# A nanobody against an Aquimarina HPF/RaiA protein

The surface covered by this nanobody comprised a positively charged helix, the hydrophobic loop and strand that follow it, and the C-terminal tail of the target, an HPF/RaiA family ribosome-associated protein from Aquimarina. All structures and outcomes here were computational predictions, untested by experiment.

Target sequence: MEIIFEYHNARSNGYVSSMATKKLKRLIRKYPFIIKSYVFFKEELSLKEKGRGYICGIRLSSPGPLLYASSHNSDLLSALNETIKSLKTQLNKRKSLLHNG

Starting nanobody: QVQLVESGGGLVQAGGSLRLSCAASESLSSFYAMGWFRQAPGPEREFVATISLEDGRLYYRNSVKGRFTISRDNAKNTVYLQMNNMKPEDTAVYYCAALGDDPSDSDTVYWYWGQGTQVTVSS

The predicted pose of the binder on its target:
Amino acid sequence: MEIIFEYHNARSNGYVSSMATKKLKRLIRKYPFIIKSYVFFKEELSLKEKGRGYICGIRLSSPGPLLYASSHNSDLLSALNETIKSLKTQLNKRKSLLHNG
Amino acid sequence: QVQLVESGGGLVQAGGSLRLSCAASESLSSFYAMGWFRQAPGPEREFVATISLEDGRLYYRNSVKGRFTISRDNAKNTVYLQMNNMKPEDTAVYYCAALGDDPSDSDTVYWYWGQGTQVTVSS
Repeated sequence: MEIIFEYHNARSNGYVSSMATKKLKRLIRKYPFIIKSYVFFKEELSLKEKGRGYICGIRLSSPGPLLYASSHNSDLLSALNETIKSLKTQLNKRKSLLHNG
Repeated sequence: QVQLVESGGGLVQAGGSLRLSCAASESLSSFYAMGWFRQAPGPEREFVATISLEDGRLYYRNSVKGRFTISRDNAKNTVYLQMNNMKPEDTAVYYCAALGDDPSDSDTVYWYWGQGTQVTVSS
């Protein structure tokens, strides 16, 4: 599966990108209508003092409306995990609409 | 190395039918899912139909439900797409795709692609 990573005002992080890759590919196995993912990571300096300065957003290519989720957290991995959880909820809903039976 | 070979494309009148076939070079049990995507002029391949080979569930793009049927023949390692009541908007290159383990990382999955077959629907 093609995964495109973007870092906006944040340093690239090989560990977090690797974890995102593993989580997304496991997800696609259950939703075999997704072929491309866009993952962005951002550090928002105005939120860092409140412990929520790290942002993860994920956009999935899917039939119908674009599937997208994002979250803020104290670190990128936590933001990634929250974003994946939100995507699973949306994907379960999309899967039911695409299922023929 | 996985090879997918599409056949059955061509020119058809609006309202007509075509049947696409995709023969895999190995057993369908090697894959988690198989199916069809298509690309008209534009940036993205779009989902048409897939079958989960793990649980047998079928998935269709809304615009093709009731018109297209995906099926398989395990003995022939082949997946089919029956396309009925075709419309000019169905014109595209149709790609067979199979979802399996990534050969470079067994913890991840990879979409294998065929070469594509042109389908053209004239009005």

Residues are numbered sequentially along each chain, not by an antibody scheme. Initially, the binder's CDR1 and CDR3 met the target helix around Lys25 and Arg29, framework residues covered the target's Phe33 and Ile35, and CDR2 ran alongside the tail. Each mutant was built from, and compared with, the best design so far: the incumbent.

## Mutant 1

Should the binder carry Tyr32Trp+Leu58Arg+Tyr110Phe, the prediction ran, its affinity would rise. In CDR1, Trp32 rested against the target's Arg29 as tyrosine had, offering a broader ring to the cationic side chain. CDR2's Arg58 kept a main-chain hydrogen bond with the target's Asn100, while CDR3's Phe110 made no lasting contact. The binder's Val109 also reached the target's Arg29, and its Arg57 no longer crowded the like-charged target Lys95. No single substitution could be credited, but this mutant became the incumbent.

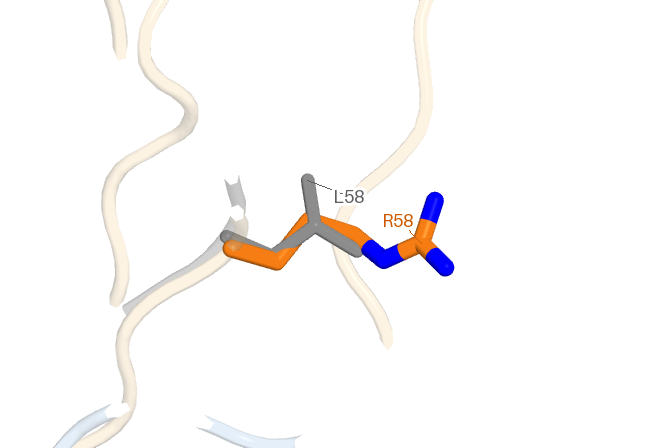
Leu58Arg, with the old side chain gray and the new one orange; target residues, blue in these close-ups, are too distant to appear here. Here and below, any dashes link polar atoms that lie close in one sampled model; the discussion ignores those that don't recur across predictions.

## Mutant 2

With Trp32Tyr+Glu54Asp+Asp102Ser, predicted affinity fell sharply. Tyr32 still lay against the target's Arg29, but the shorter Asp54 in CDR2 lost glutamate's salt bridge to that arginine. Ser102 in CDR3 gave up a bridge to the target's Lys25, although the binder's Asp101 picked one up. Weaker charge pairing with the basic helix was a plausible cause.

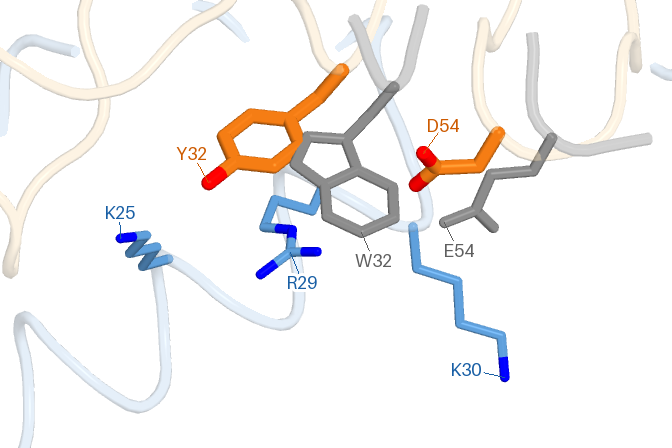
Trp32Tyr and Glu54Asp with target Lys25, Arg29 and Lys30.

## Mutant 3

Arg57Leu+Arg58Gln+Tyr59Trp, compared with the incumbent, produced much looser predicted binding, and no reliable placement on the target. Among these CDR2 residues, Arg57 had touched the target's His99, Arg58 had bonded through its backbone, and Tyr59 had nestled among the target's Pro32, Lys95, Leu98 and His99. Tryptophan may have been too large for that niche.

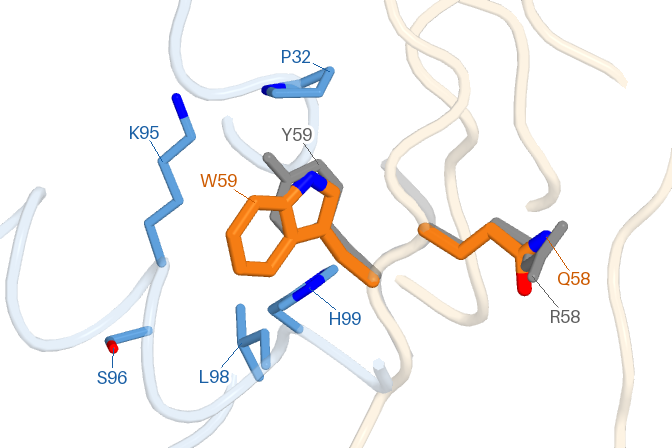
Tyr59Trp and Arg58Gln overlaid on the earlier pose, with target Pro32, Lys95, Leu98 and His99.

## Mutant 4

Should the binder carry Thr50Leu+Asp107Glu, its affinity was expected to drop steeply, with the complex left uncertain. CDR2's Thr50 had touched the target's Pro32 and hydrogen-bonded to its backbone, and CDR3's Asp107 had paired with the target's Arg26. Glutamate preserved the charge, whereas leucine added bulk in close quarters, making it the likelier culprit.

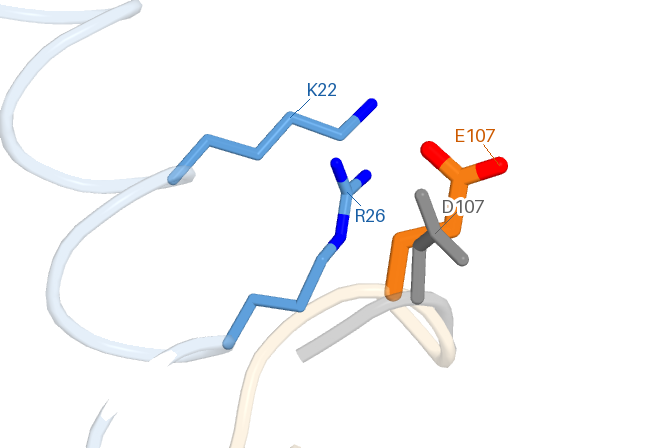
Asp107Glu overlaid on the earlier pose, with target Lys22 and Arg26.

## Mutant 5

With Glu54Phe+Arg58His+Thr108Glu, modelled affinity fell a long way, and no convincing pose emerged. Phenylalanine could not replace the salt bridge from the binder's Glu54 to the target's Arg29, while histidine could in principle keep Arg58's backbone bond. CDR3's Thr108 had leaned on the target's Lys22 and Lys25; an acid there looked complementary but did not rescue the combination.

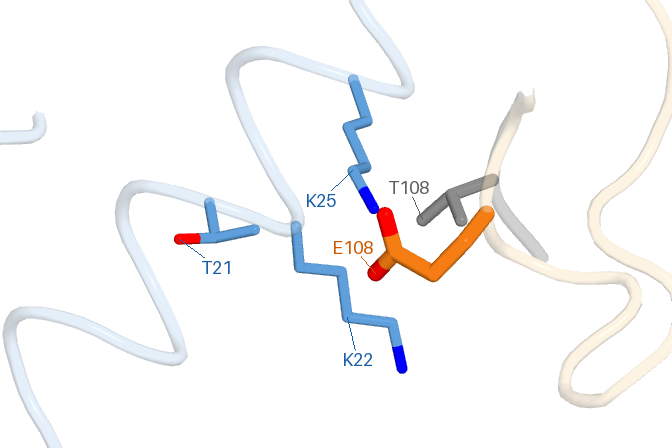
Thr108Glu overlaid on the earlier pose, with target Thr21, Lys22 and Lys25.

## Mutant 6

Trp32Gln+Leu99Trp+Val109Glu gave far looser predicted binding than the incumbent, without a trustworthy docked structure. The original residues had all contacted the target's Arg29, and CDR3's Leu99 and Val109 had also covered its Ile28. Losing a ring, adding bulk and placing an acid against isoleucine could each have disturbed this cluster.

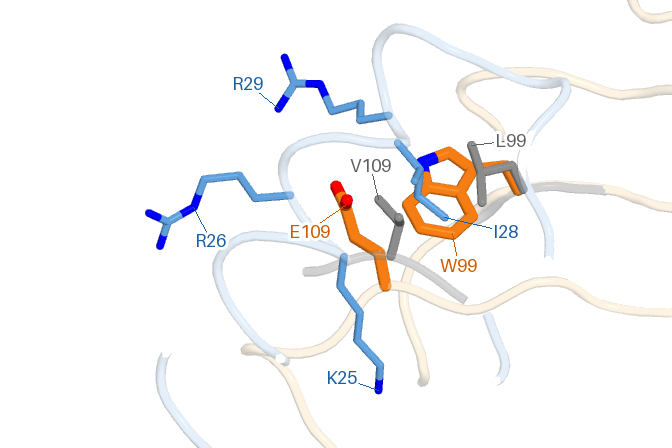
Val109Glu and Leu99Trp overlaid on the earlier pose, with target Lys25, Ile28 and Arg29.

## Mutant 7

Should the binder carry Arg58Met+Thr108Lys+Trp111Asp, a large loss of affinity was predicted, and its position became doubtful. CDR3's Trp111 had covered the target's Met1, Pro32 and Ile35 and hydrogen-bonded to the backbone of its Ile34. Aspartate offered little to that greasy patch, and the binder's new Lys108 risked repulsion from the target's Lys22 and Lys25.

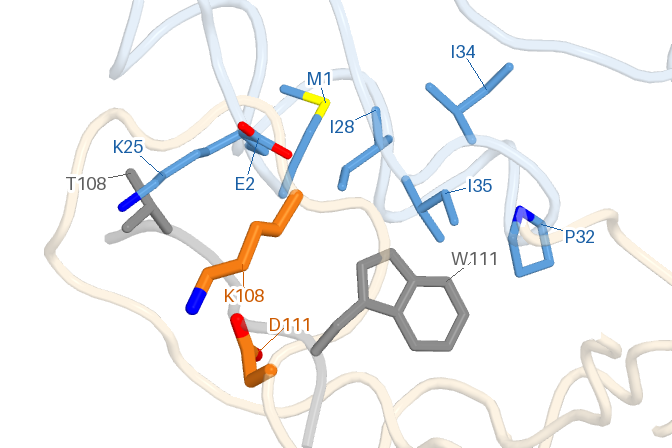
Trp111Asp and Thr108Lys overlaid on the earlier pose, with target Met1, Lys25, Pro32, Ile34 and Ile35.

## Mutant 8

With Tyr59Leu+Leu99Phe+Asp102Leu, computed affinity dropped heavily, and the binder found no dependable pose. The substitutions removed the ring beside the target's Pro32 and Leu98, enlarged the residue against its Ile28, and deleted the acid paired with its Lys25. Hydrophobicity alone apparently could not stand in for shape and charge.

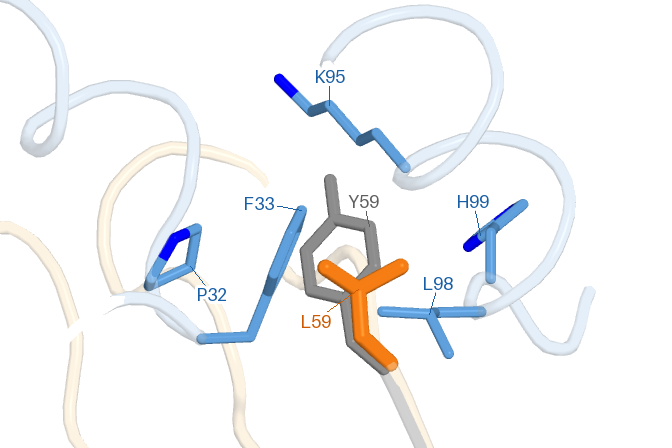
Tyr59Leu overlaid on the earlier pose, with target Pro32, Phe33, Lys95, Leu98 and His99.

## Mutant 9

Trp32Tyr+Leu99Arg, set against the incumbent, produced tighter predicted binding. The binder's Arg99 kept leucine's contact with the target's Ile28, while adding a salt bridge to Glu2 and hydrogen bonds to the backbone of Ile34 and Ile35 on the target. Arginine suits such a site because its greasy stem ends in a charged hydrogen-bond donor. The binder's Tyr32 retained the target's Arg29 and now also touched and hydrogen-bonded to its Lys25.

The pose shifted, bringing framework Phe47 off the target's Leu98 and onto its Ile35, and returning the binder's Arg57 to the target's Lys95. The new polar bonds probably outweighed that repulsion, and both substitutions were carried forward.

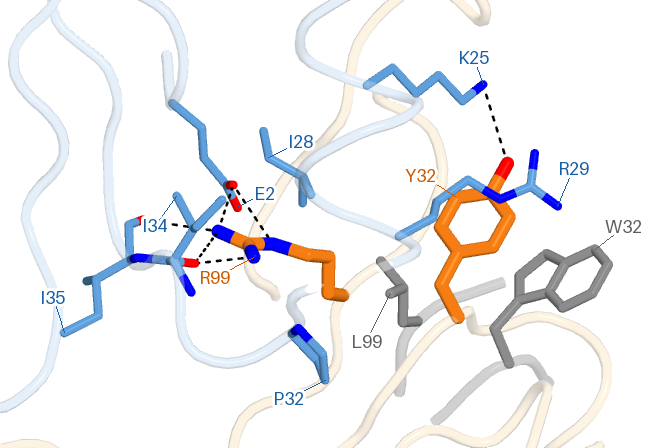
Leu99Arg and Trp32Tyr with target Glu2, Lys25, Ile28, Arg29, Ile34 and Ile35.

## Mutant 10

Should the binder carry Ala33Trp+Thr50Ile+Arg57Thr, its affinity was forecast to fall sharply, with no well-defined complex. CDR1's Ala33 and CDR2's Thr50 had only grazed the target's Pro32, but enlarging both may have overfilled the space. Removing the binder's positive charge at 57, near the target's Lys95, did not compensate.

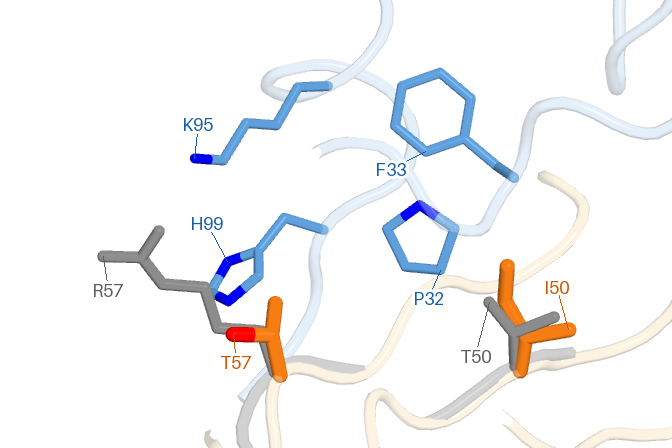
Arg57Thr and Thr50Ile overlaid on the earlier pose, with target Pro32, Phe33, Lys95 and His99.

## Mutant 11

With Thr50Val+Tyr59Phe+Asp105Asn, predicted affinity rose. Val50, threonine's nonpolar counterpart in size, settled against the target's Pro32. Phe59 kept tyrosine's contacts, and CDR3's Asn105, like the aspartate before it, made no persistent ones. The binder's Arg57 left the target's Lys95 and His99 for the backbone of its Lys30, and the binder's Arg99 gained a bond to the backbone of target Pro32. A snugger fit around the proline may have helped, and all three substitutions entered the incumbent.

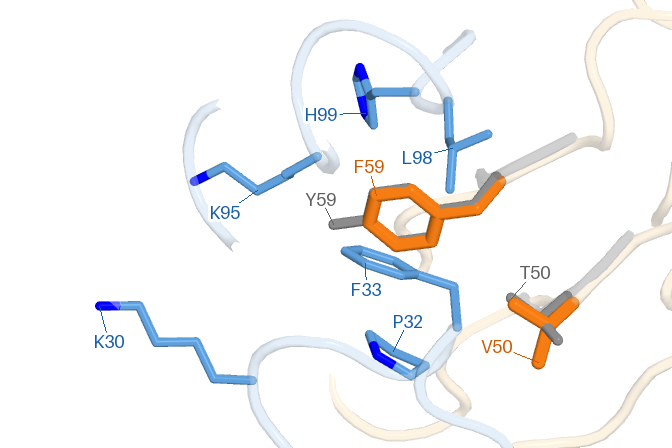
Tyr59Phe and Thr50Val with target Lys30, Pro32, Phe33, Lys95, Leu98 and His99.

## Mutant 12

Glu54Gln+Asp101Ala+Ser106Asp produced much looser modelled binding than the incumbent. Neutral Gln54 only brushed the target's Arg29. In CDR3, Ala101 traded a salt bridge with the target's Lys25 for a backbone hydrogen bond to its Arg29, and Asp106 lost serine's backbone bond to the lysine. The binder's Tyr32 also let go of that lysine. The helix seemed to need acids in particular places, not merely nearby.

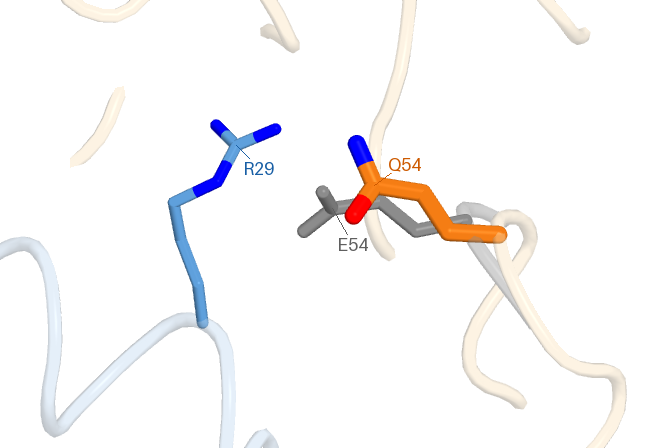
Glu54Gln with target Arg29.

## Mutant 13

Should the binder carry Arg58Ser+Phe59Leu+Ser106Val, its affinity was predicted to plunge, leaving the pose in doubt. The binder's Arg58 and Ser106 had bonded through their backbones, which the replacements retained. Phe59, however, had used its ring to span the target's Pro32, Phe33 and tail. As in mutant 8, leucine may have filled that space poorly.

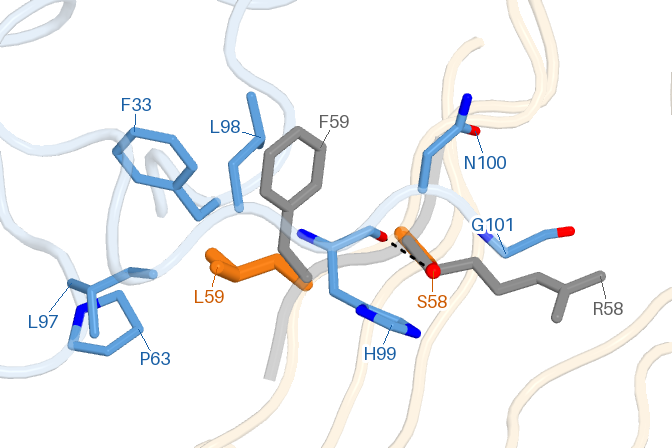
Phe59Leu and Arg58Ser with target Phe33, Pro63, Leu98, His99 and Asn100.

## Mutant 14

With Tyr32Gln+Ser106Trp, expected affinity fell greatly, and the binder could not be placed with confidence. Glutamine lacked the ring that had lain against the target's Lys25 and Arg29. Tryptophan might also have crowded the spot where the binder's Ser106 backbone met that lysine.

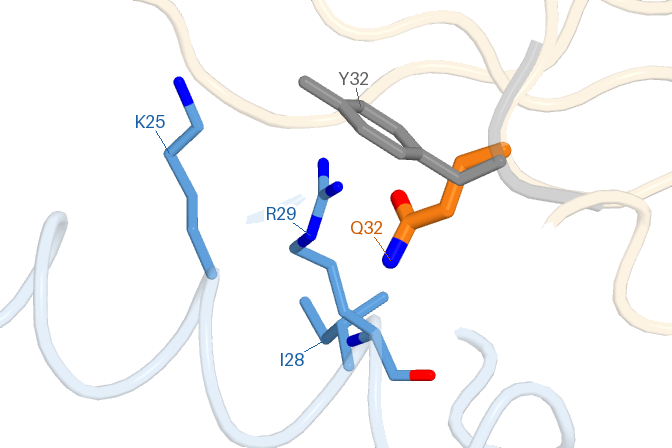
Tyr32Gln with target Lys25, Ile28 and Arg29.

## Mutant 15

Arg99Leu+Thr108Leu+Trp111Asp yielded far looser predicted binding than the incumbent, with no credible pose. The binder's Thr108 had been peripheral, but its Arg99 and Trp111 had both engaged the target's Glu2 and the backbone of its Ile35. Leucine could not make arginine's side-chain bonds, and aspartate probably brought an unwelcome charge near the target's glutamate.

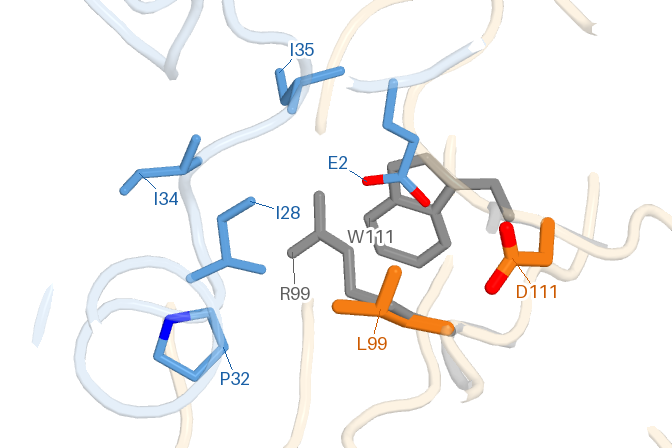
Arg99Leu and Trp111Asp overlaid on the earlier pose, with target Glu2, Ile28, Pro32, Ile34 and Ile35.

## Mutant 16

Should the binder carry Val50Leu+Val109Asn+Trp111Arg, a steep fall in affinity was computed, along with an uncertain binding geometry. Leucine again added bulk beside the target's Pro32, and asparagine put a polar group against its Ile28. Arginine at binder position 111 might have paired with the target's Glu2, but could not reproduce tryptophan's flat surface.

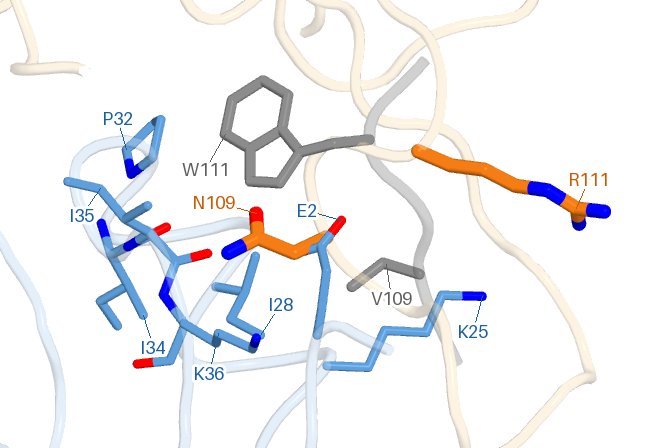
Val109Asn and Trp111Arg overlaid on the earlier pose, with target Glu2, Lys25, Ile28, Pro32 and Ile35.

## Mutant 17

With Tyr32Leu+Arg57Asn+Asp101Ala, predicted affinity dropped far below the incumbent's. Leu32 still touched the target's Arg29 but lost its Lys25, and Ala101 surrendered the salt bridge to that same lysine. Asn57 exchanged the backbone of the target's Lys30 for a hydrogen bond with its His99. As in mutant 12, releasing the target's Lys25 seemed costly.

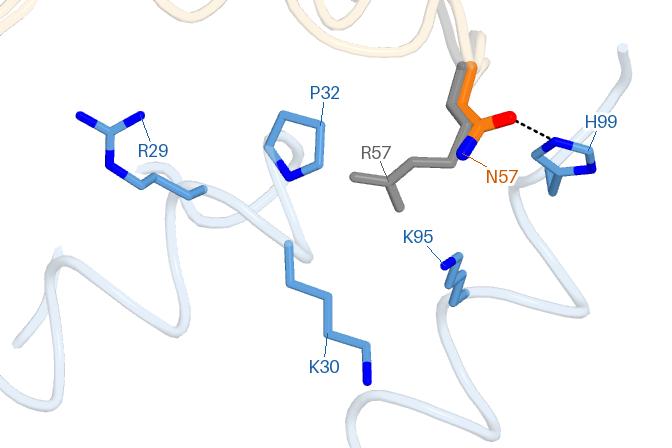
Arg57Asn with target Arg29, Lys30, Pro32, Lys95 and His99.

## Mutant 18

Tyr32Asn+Val109Ala, relative to the incumbent, produced much looser computed binding. Asn32 kept contact with the target's Arg29 but not its Lys25. Ala109 made a main-chain hydrogen bond with the target's Glu2 but lost valine's packing against that residue, Lys25 and Ile28. The binder's Arg99 also lost its salt bridge, suggesting that smaller neighbors had unsettled the surrounding network.

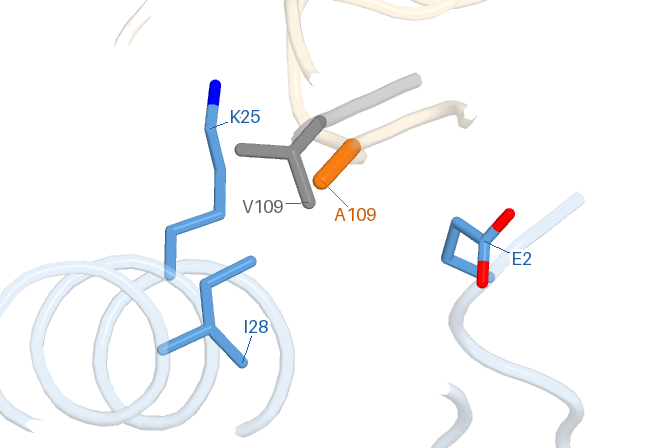
Val109Ala with target Glu2, Lys25 and Ile28.

## Mutant 19

Should the binder carry Phe59Tyr+Asp107Glu, its affinity was predicted to hold about steady. Tyr59 made the same contacts as phenylalanine, so the ring appeared to matter more than the hydroxyl. Glu107 exchanged contact with the target's Lys22 for a hydrogen bond to its Ser18, and the binder's Arg57 moved from the target's Lys30 back to its His99. The incumbent stayed.

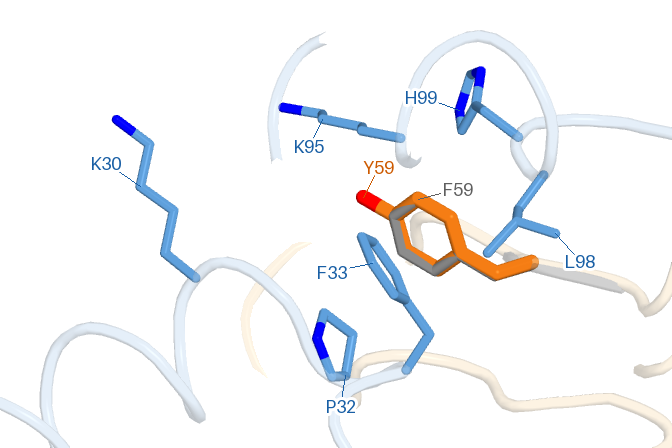
Phe59Tyr with target Lys30, Pro32, Phe33, Lys95, Leu98 and His99.

## What the target favored

The best design was mutant 11, with a confidently modelled interface and far tighter predicted binding than the start. It carried Thr50Val+Leu58Arg+Tyr59Phe+Leu99Arg+Asp105Asn+Tyr110Phe, position 32 having returned to tyrosine.

Final nanobody: QVQLVESGGGLVQAGGSLRLSCAASESLSSFYAMGWFRQAPGPEREFVAVISLEDGRRFYRNSVKGRFTISRDNAKNTVYLQMNNMKPEDTAVYYCAARGDDPSNSDTVFWYWGQGTQVTVSS

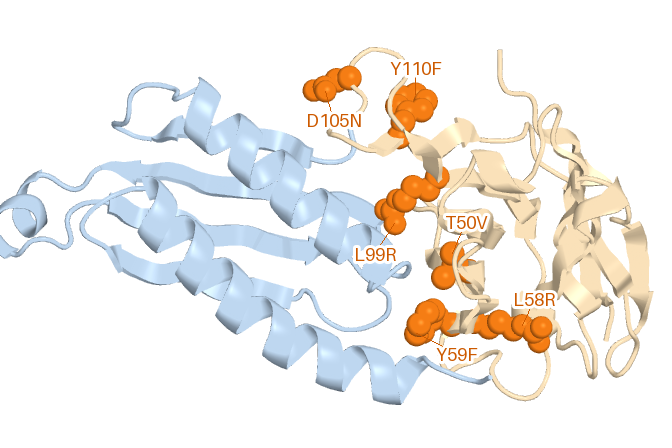
The final complex, with the target pale blue, the binder pale orange and side chains that differ from the start as orange spheres.

Because substitutions always came in groups, preferences at single positions remained inferences. Against the target's Lys25 and Arg29, the predictions favored an aromatic ring at binder position 32 and well-placed acids, Glu54 and Asp101. Around the target's Glu2, Ile28 and Ile35, they favored the binder's Arg99 for its reach and polar bonds, with Val109 and Trp111 supplying packing.

Near the target's Pro32 and Phe33, the predictions favored a compact valine at binder position 50 and phenylalanine or tyrosine at 59. The binder's framework Phe37 and Phe47 covered the target's Ile35, and the backbones of its Arg58 and Tyr60 held the tail, though of these only position 58 was varied.

The predictions argued against extra bulk at binder positions 33 and 50, shortening or neutralizing the acids facing the helix, giving up the rings at 32, 59 and 111, and making position 109 smaller or polar.